The target was a bacterial deoxyuridine 5'-triphosphate nucleotidohydrolase (dUTPase), an enzyme that hydrolyses dUTP and so helps keep uracil out of DNA. The site was a stretch of strands and neighbouring loops, where hydrophobic side chains lay among several arginines.

Target sequence: MANDAIVQSDTHLAPNDPDGEPGAGEVGPLEMQVRQIDPDLALPAYAKPGDAGLDLRSTIDVTLDPGGGRALVPTGLAVAIPAGHAGFVLPRSGLALRSGVTVTNAPGLIDAGYRGELRVILANTDPHEAVEVKRGDRIAQLVVQRVAHVTLVPVDELSPSERGEGGFGHSGR

The starting design was a 69-residue helical minibinder: PSEEEFDLLEEFLQYIDRQAQKALESGDKKKFKQFEKLSQEFIPFMNKPFDKEEFEKFKEKFEKIIKSN

A model of the two together, with the target as the first chain:
């Protein structure tokens, strides 16, 4: 009798497998519904192929006072993040470095069930210079990422790992 | 607003958003739009120095929407 069942156990090497990096760029795009609360702003796009984040833009003009001045900035978008995924609202590196502006939303985590407008709390860390945010400015980025949902199993001690606990020789999984 | 005032205002905004979501899920598109408009009006207020009397007016508007048919 042939052992056909053994061959089918290799499905973990499919192109969509996260540890299969060469196939990551060939995965079909995940669709995400978006509602434009502000229809006059363009939909975000990835700036370059392979970019992780969609640029979020301000719908308003606002000035961030120096010394930690904060503002809530609407983006004019609501999204339906697909089940099994979450959104992360992150700073744009160029804005933070050049202007001293940071995103203070804690957490920047957007759950898959959230249907409200994406909004960003910006803070100006520069002690002296005000920062102007103008309508249409790119103020943050949205990263959509698959997330694991875990069941917690309480234990008194954690299992040993390859790095710790004296190397029980577990490798190659 | 102070850090504490901003947190209070953000908490109220979250409550508006939850009521908008509830209205959407129940198919009440009119209430959904009313809450959405209220949140849009509230955001500029959050970005200005805190004014307790104006905040009470927002809370009154909110309650009016809650009680509407």
């Amino acid at each position: 009798m042939a052992n056909d069942a053994i061959v089918q156990s290799d499905t973990h090497l499919a192109p969509n497998d996260p540890d299969g990096e060469p196939g990551a760029g060939e995965v079909g795009p995940l669709e995400m519904q978006v509602r434009q609360i502000d229809p006059d702003l363009a939909l975000p796009a990835y700036a370059k192929p392979g970019d992780a984040g969609l640029d979020l833009r301000s719908t308003i003009d606002v000035t961030l006072d120096p010394g930690g001045g904060r503002a809530l900035v609407p983006t004019g978008l609501a999204v339906a993040i697909p089940a099994g995924h979450a959104g992360f609202v992150l700073p744009r590196s160029g804005l933070a470095l050049r202007s001293g502006v940071t995103v203070t939303n804690a957490p920047g985590l957007i759950d898959a069930g959230y249907r409200g407008e994406l909004r960003v709390i910006l803070a100006n860390t520069d002690p002296h210079e005000a920062v102007e945010v103008k309508r249409g400015d790119r103020i943050a980025q949205l990263v959509v990422q698959r997330v694991a949902h875990v069941t917690l199993v309480p234990v008194d001690e954690l299992s040993p790992s390859e790095r710790g606990e004296g190397g029980f020789g577990h490798s190659g999984r | 607003p102070s850090e504490e005032e901003f947190d209070l205002l953000e908490e109220f905004l979250q409550y508006i958003d939850r009521q908008a979501q509830k209205a959407l899920e129940s198919g009440d598109k009119k209430k959904f739009k009313q809450f959405e408009k209220l949140s849009q009006e509230f955001i500029p207020f959050m970005n200005k120095p805190f004014d307790k009397e104006e905040f009470e007016k927002f809370k009154e508007k909110f309650e009016k929407i809650i009680k509407s048919n």

All structures and binding outcomes here came from prediction, and none from measurement. Each round mutated the incumbent, meaning the best binder so far, and was compared with it.

## Round 1: Leu13 to Ile

Leu13, in the binder's first helix, rested against target Arg119. Its mutation to Ile was evaluated, and the predicted verdict was a gain.

Ile13 lay against target Leu72 instead, and binder Gln21 picked up a hydrogen bond to the backbone of target Arg115. The differently branched side chain may have found a better hydrophobic partner in leucine than in arginine. Ile13 was carried forward.

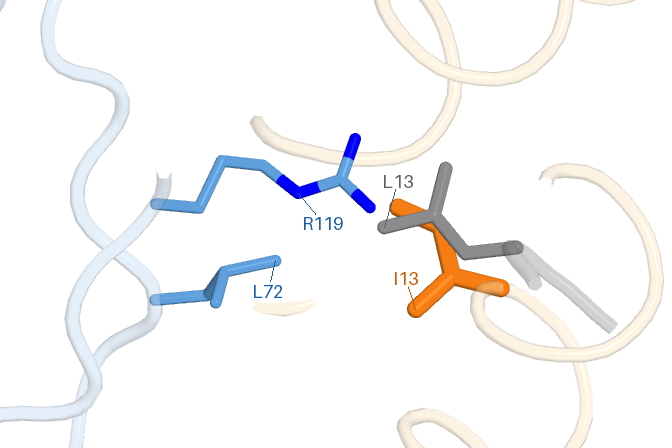
Leu13 to Ile beside target Leu72 and Arg119, with the old side chain gray, the new one orange and target residues blue. In every panel, a dashed line is a polar contact in that particular model; a bond that most other predictions lack is treated as absent in the text.

## Round 2: Glu10 to Tyr

Glu10, also in the first helix, touched target Ile121. With Tyr in its place, the design was predicted to be a tighter binder than the incumbent.

Tyr10 met the same isoleucine. An aromatic ring probably suited that greasy surface better than a carboxylate, which is costly to shield from water. Tyr10 was kept.

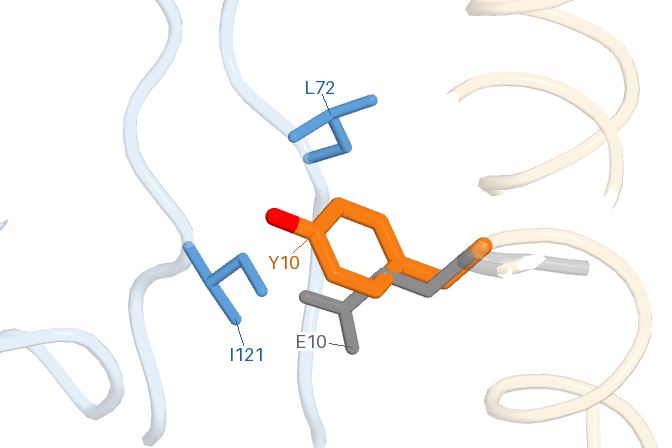
Glu10 to Tyr, with target Leu72 and Ile121.

## Round 3: Ile43 to Val

Ile43, in the second helix, sat against target Leu72, Pro74 and Arg119. The computed affinity of the Val variant, set against the incumbent, came out even.

Valine reached the same residues, so the extra carbon of isoleucine apparently added little. The incumbent stayed.

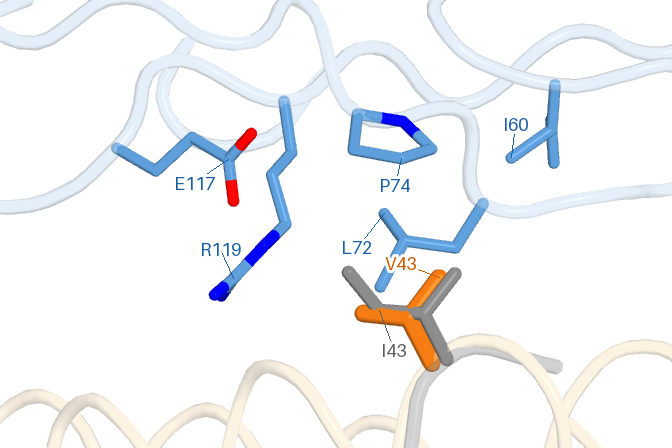
Ile43 to Val, with target residues including Leu72, Pro74 and Arg119.

## Round 4: Glu3 to Pro, Gln21 to Asn, Ile43 to Val, Phe45 to Leu

The binder's Glu3 backbone hydrogen-bonded to target Arg70, and its Gln21 bonded to the backbone of target Gly113 and Arg115. Ile43 sat as before, while Phe45 had no lasting target contact. The combination was flagged in prediction as probably tighter than the incumbent.

Pro3 and Asn21 preserved those hydrogen bonds, Val43 touched target Pro74 and Arg119 but no longer Leu72, and Leu45 stayed off the interface. These contacts did not explain the gain. Proline can stabilize the start of a helix, but no single mutation could be credited. All four were carried forward.

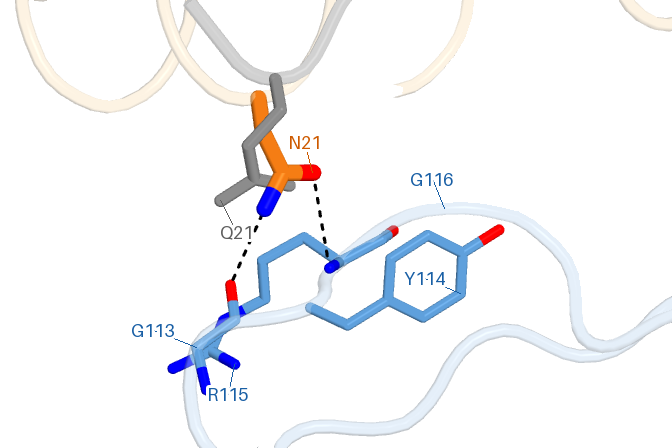
Gln21 to Asn, with target Gly113, Tyr114, Arg115 and Gly116.

## Round 5: Asn47 to Lys

Asn47, in the second helix, touched target Val62 and Ala71 and hydrogen-bonded to the backbone of target Leu72. Computationally, the binder carrying Lys there compared unfavorably with the incumbent.

Lys47 still touched target Val62, but left Ala71 and bonded to the Asp61 backbone instead of Leu72. A short amide probably fitted the strand edge better than a long, flexible amine. Asn47 stayed.

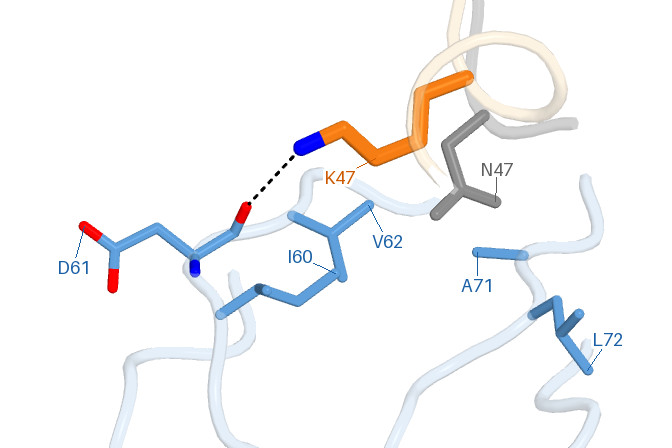
Asn47 to Lys, with target residues including Asp61, Val62, Ala71 and Leu72.

## Round 6: Ile13 to Pro

Binder Ile13 leaned on target Leu72. When Pro was introduced, the prediction was much looser binding.

The binder could not be placed on the target with confidence, so there were no reliable contacts to read. Proline lacks the backbone NH needed in mid-helix and probably distorted the first helix. The mutation was dropped.

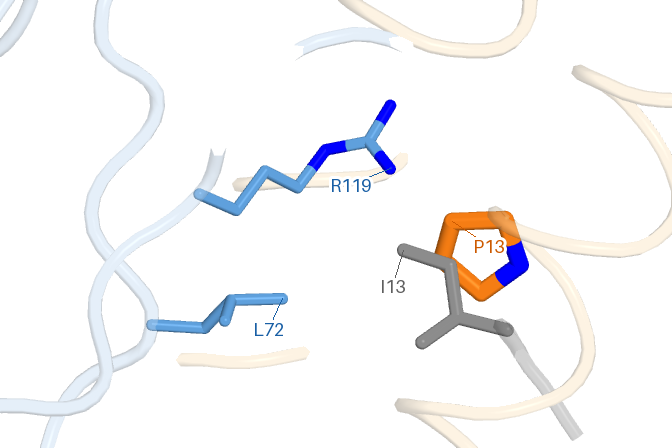
Ile13 to Pro, with target Leu72 and Arg119.

## Round 7: Phe6 to Thr

Phe6, early in the first helix, nestled against target Arg70, Ala71 and Ile121. Thr was tried there, and the computed verdict was a large loss.

Thr6 held no consistent contact with the target. The binder also lost the Pro3 hydrogen bond and Asp7 salt bridge to target Arg70, along with the Ile13 contact with target Leu72. That spread suggested the ring had seated this whole stretch of helix. Phe6 stayed.

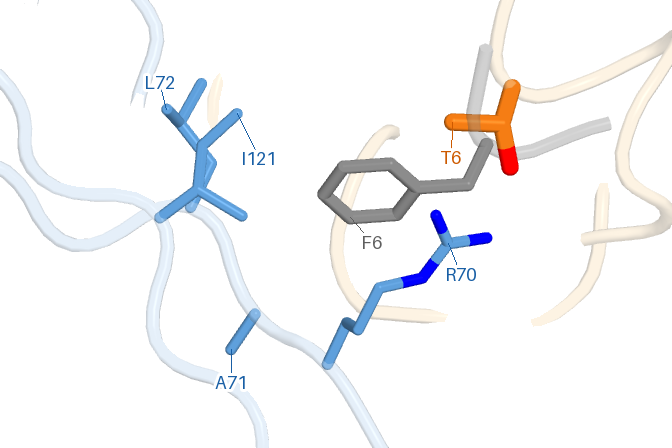
Phe6 to Thr, with target Arg70, Ala71, Leu72 and Ile121.

## Round 8: Tyr10 to His

In the incumbent, Tyr10 touched both Leu72 and Ile121 of the target. The His variant was modelled to be about as tight a binder.

His10 kept only the contact with target Ile121. Together with round 2, this suggested that a ring against that isoleucine mattered more than reaching Leu72. Tyr10 remained.

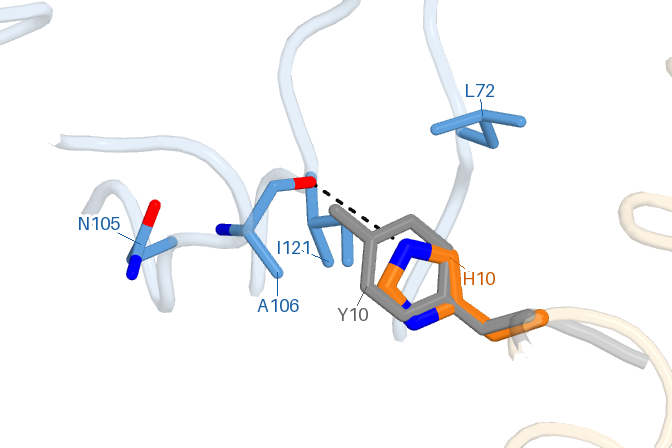
Tyr10 to His, with target Leu72, Asn105, Ala106 and Ile121.

## Round 9: Met46 to Thr

Met46, in the second helix, lay against target Leu72. The predicted affinity of the Thr variant came out behind the incumbent's.

Thr46 still touched that leucine, so the contacts alone did not explain the loss. A smaller, more polar side chain plausibly covered it less well. Met46 stayed.

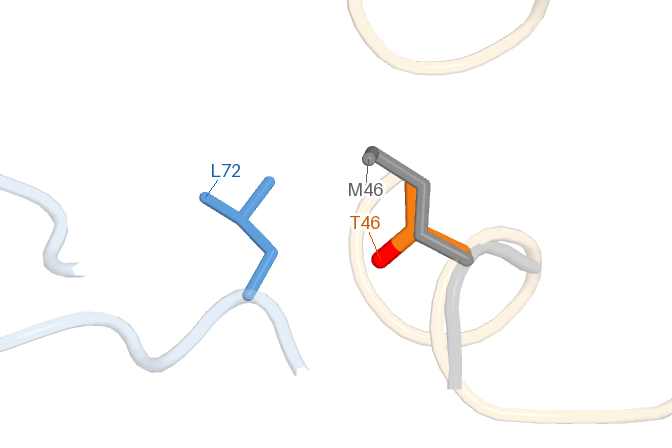
Met46 to Thr, with target Leu72.

## Round 10: Asp17 to Met, Asn47 to Ile

Binder Asp17 formed a salt bridge with target Arg119, and binder Asn47 sat by target Val62 and Ala71, bonded to the Leu72 backbone. The double mutant was flagged in prediction as probably looser.

Met17 only grazed target Tyr114, Gly116, Glu117 and Arg119. Ile47 kept the contacts with target Val62 and Ala71 but could not make the hydrogen bond, and binder Val43 lost touch with target Pro74. Giving up either polar interaction could have been responsible. Neither mutation was kept.

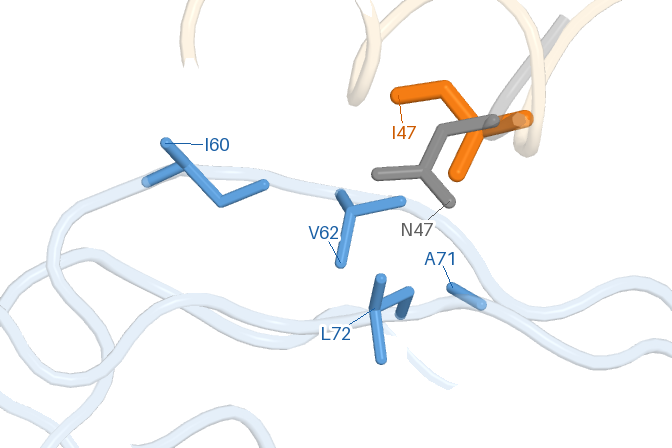
Asn47 to Ile, with target Ile60, Val62, Ala71 and Leu72.

## Round 11: Gln34 to Arg, Lys57 to Glu

Neither Gln34, in the second helix, nor Lys57, in the third, had a persistent target contact. Computationally, the binder carrying Arg34 and Glu57 bound comparably to the incumbent.

The new residues also stayed clear of the target, which probably explained why the altered charges mattered little. The incumbent was unchanged.

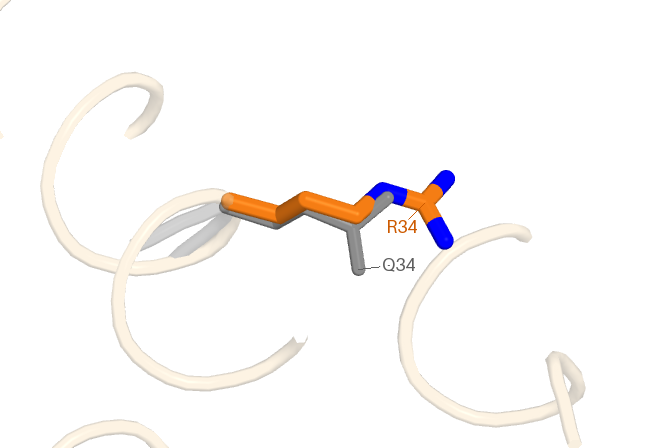
Gln34 to Arg, with no target residue near enough to be drawn.

## Round 12: Met46 to Ile

Binder Met46 again started against target Leu72. With Ile introduced, predicted binding held steady.

Ile46 made the same contact. Isoleucine and threonine both branch next to the backbone, so the loss in round 9 more likely reflected size or polarity than branching. Met46 remained.

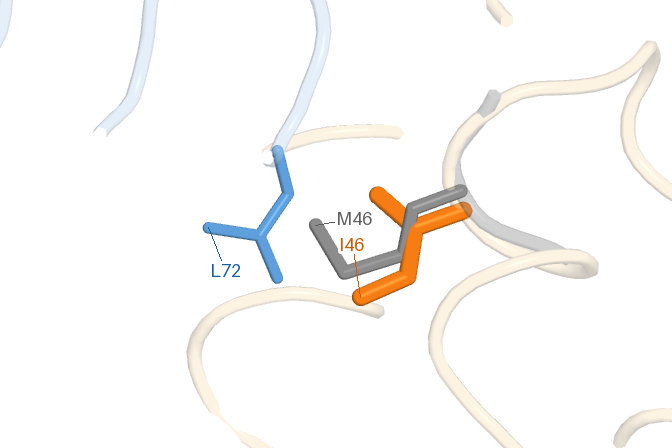
Met46 to Ile, with target Leu72.

## Round 13: Asn21 to Gln

Binder Asn21 hydrogen-bonded to the backbone of target Gly113 and Arg115. Its return to Gln was evaluated, and the predicted verdict was neutral.

Gln21 made the same bonds, so the loop seemed to accept an amide of either length. Since Val43 alone had also been neutral, the round 4 gain perhaps came from Pro3, Leu45 or the mutations acting together. Asn21 stayed.

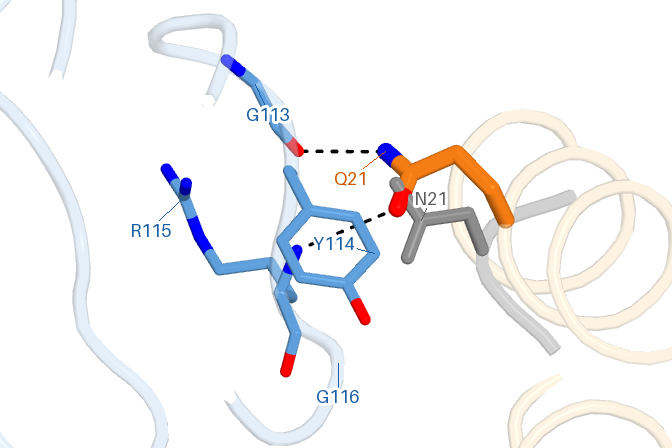
Asn21 to Gln, with target Gly113, Tyr114, Arg115 and Gly116.

## Round 14: Glu25 to Asp, Phe32 to Trp

Glu25, in the first helix, had no regular target contact, and Phe32, in the second, only brushed target Arg35 and Arg115. The double mutant was predicted to be a tighter binder than the incumbent.

Asp25 remained off the interface, while Trp32 settled against target Arg35. A broad indole ring suits an arginine side chain, making it a plausible contributor, though neither mutation was tested alone. Both were carried forward.

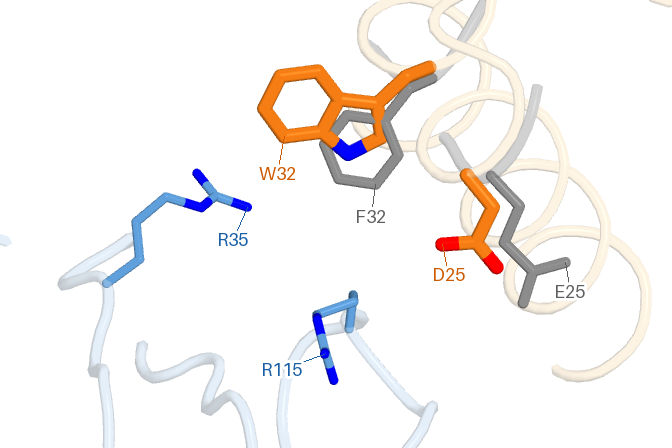
Phe32 to Trp and Glu25 to Asp, with target Arg35 and Arg115.

## Round 15: Glu36 to Trp, Val43 to Gln

In the second helix, Glu36 made a salt bridge with target Arg35, and Val43 touched target Pro74 and Arg119. The computed affinity of the double mutant came out far behind.

Trp36 spread across target Arg35, Ile37, Gly116 and Glu117. Gln43 kept valine's partners and added a hydrogen bond to target Arg119. Binder Ile13 also reached that arginine, and binder Gln40 bonded to target Glu117. The lost salt bridge, crowding by tryptophan or a polar group in a hydrophobic spot may have outweighed these additions. Both mutations were dropped.

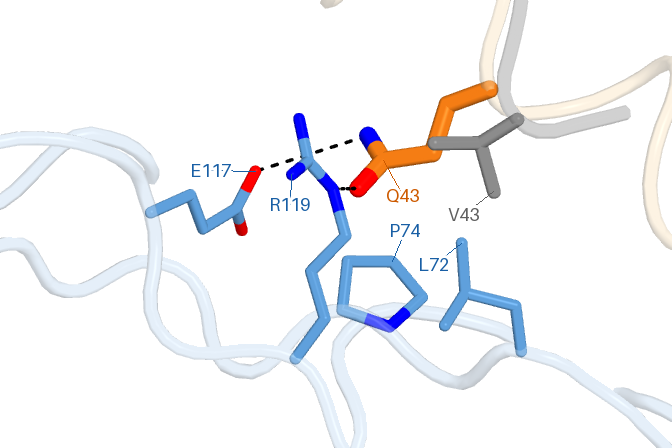
Val43 to Gln, with target Leu72, Pro74, Glu117 and Arg119.

## Round 16: Phe6 to Tyr

Binder Phe6 still sat against target Arg70, Ala71 and Ile121. The Tyr variant was flagged in prediction as probably much looser.

Tyr6 touched target Arg70 and Ile121 but not Ala71. Binder Asp7 lost its salt bridge to target Arg70, and binder Tyr10 lost contact with target Leu72. The added hydroxyl probably did not fit and shifted the helix. Phe6 stayed.

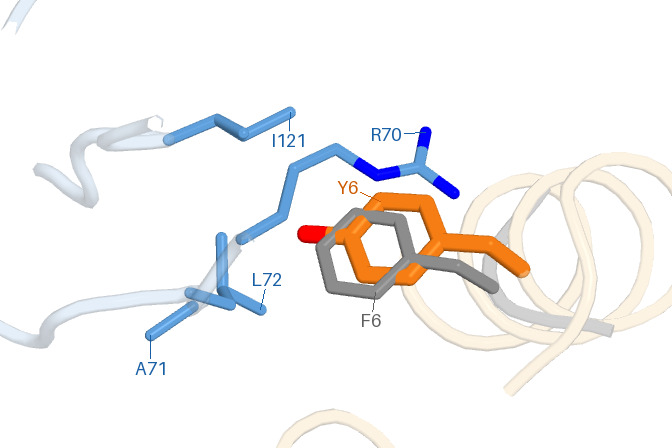
Phe6 to Tyr, with target Arg70, Ala71, Leu72 and Ile121.

## The overall best

The round 14 design finished best, with a confidently modelled interface and far better predicted binding than the start. It carried Pro3, Tyr10, Ile13, Asn21, Asp25, Trp32, Val43 and Leu45.

Final sequence: PSPEEFDLLYEFIQYIDRQANKALDSGDKKKWKQFEKLSQEFVPLMNKPFDKEEFEKFKEKFEKIIKSN

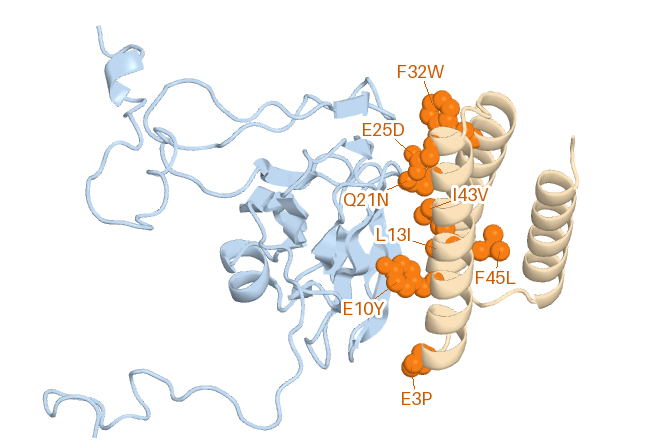
The final complex, with the target pale blue, the binder pale orange and side chains that differ from the start as orange spheres.

## What the target wanted

The predictions favored hydrophobic cover around target Ala71, Leu72, Pro74 and Ile121. On the binder, that meant Phe at position 6, a Tyr or His ring at 10, Ile at 13, Val or Ile at 43, and Met or Ile at 46.

Around that patch, the favored design paired binder Asp7, Asp17 and Glu36 with target Arg70, Arg119 and Arg35 respectively, and laid Trp32 against Arg35, although none of these was tested alone. Binder amides gripped the target's backbone, with Asn47 at Leu72, and Asn or Gln at position 21 on the Gly113 to Arg115 loop.

The predictions argued against shrinking binder Phe6 or adding a hydroxyl to it, against proline in mid-helix, and against Thr at 46 or Lys at 47. Both variants that traded a salt bridge for a hydrophobic side chain also lost ground, though each carried a second mutation. Extra contacts alone did not guarantee better predicted binding.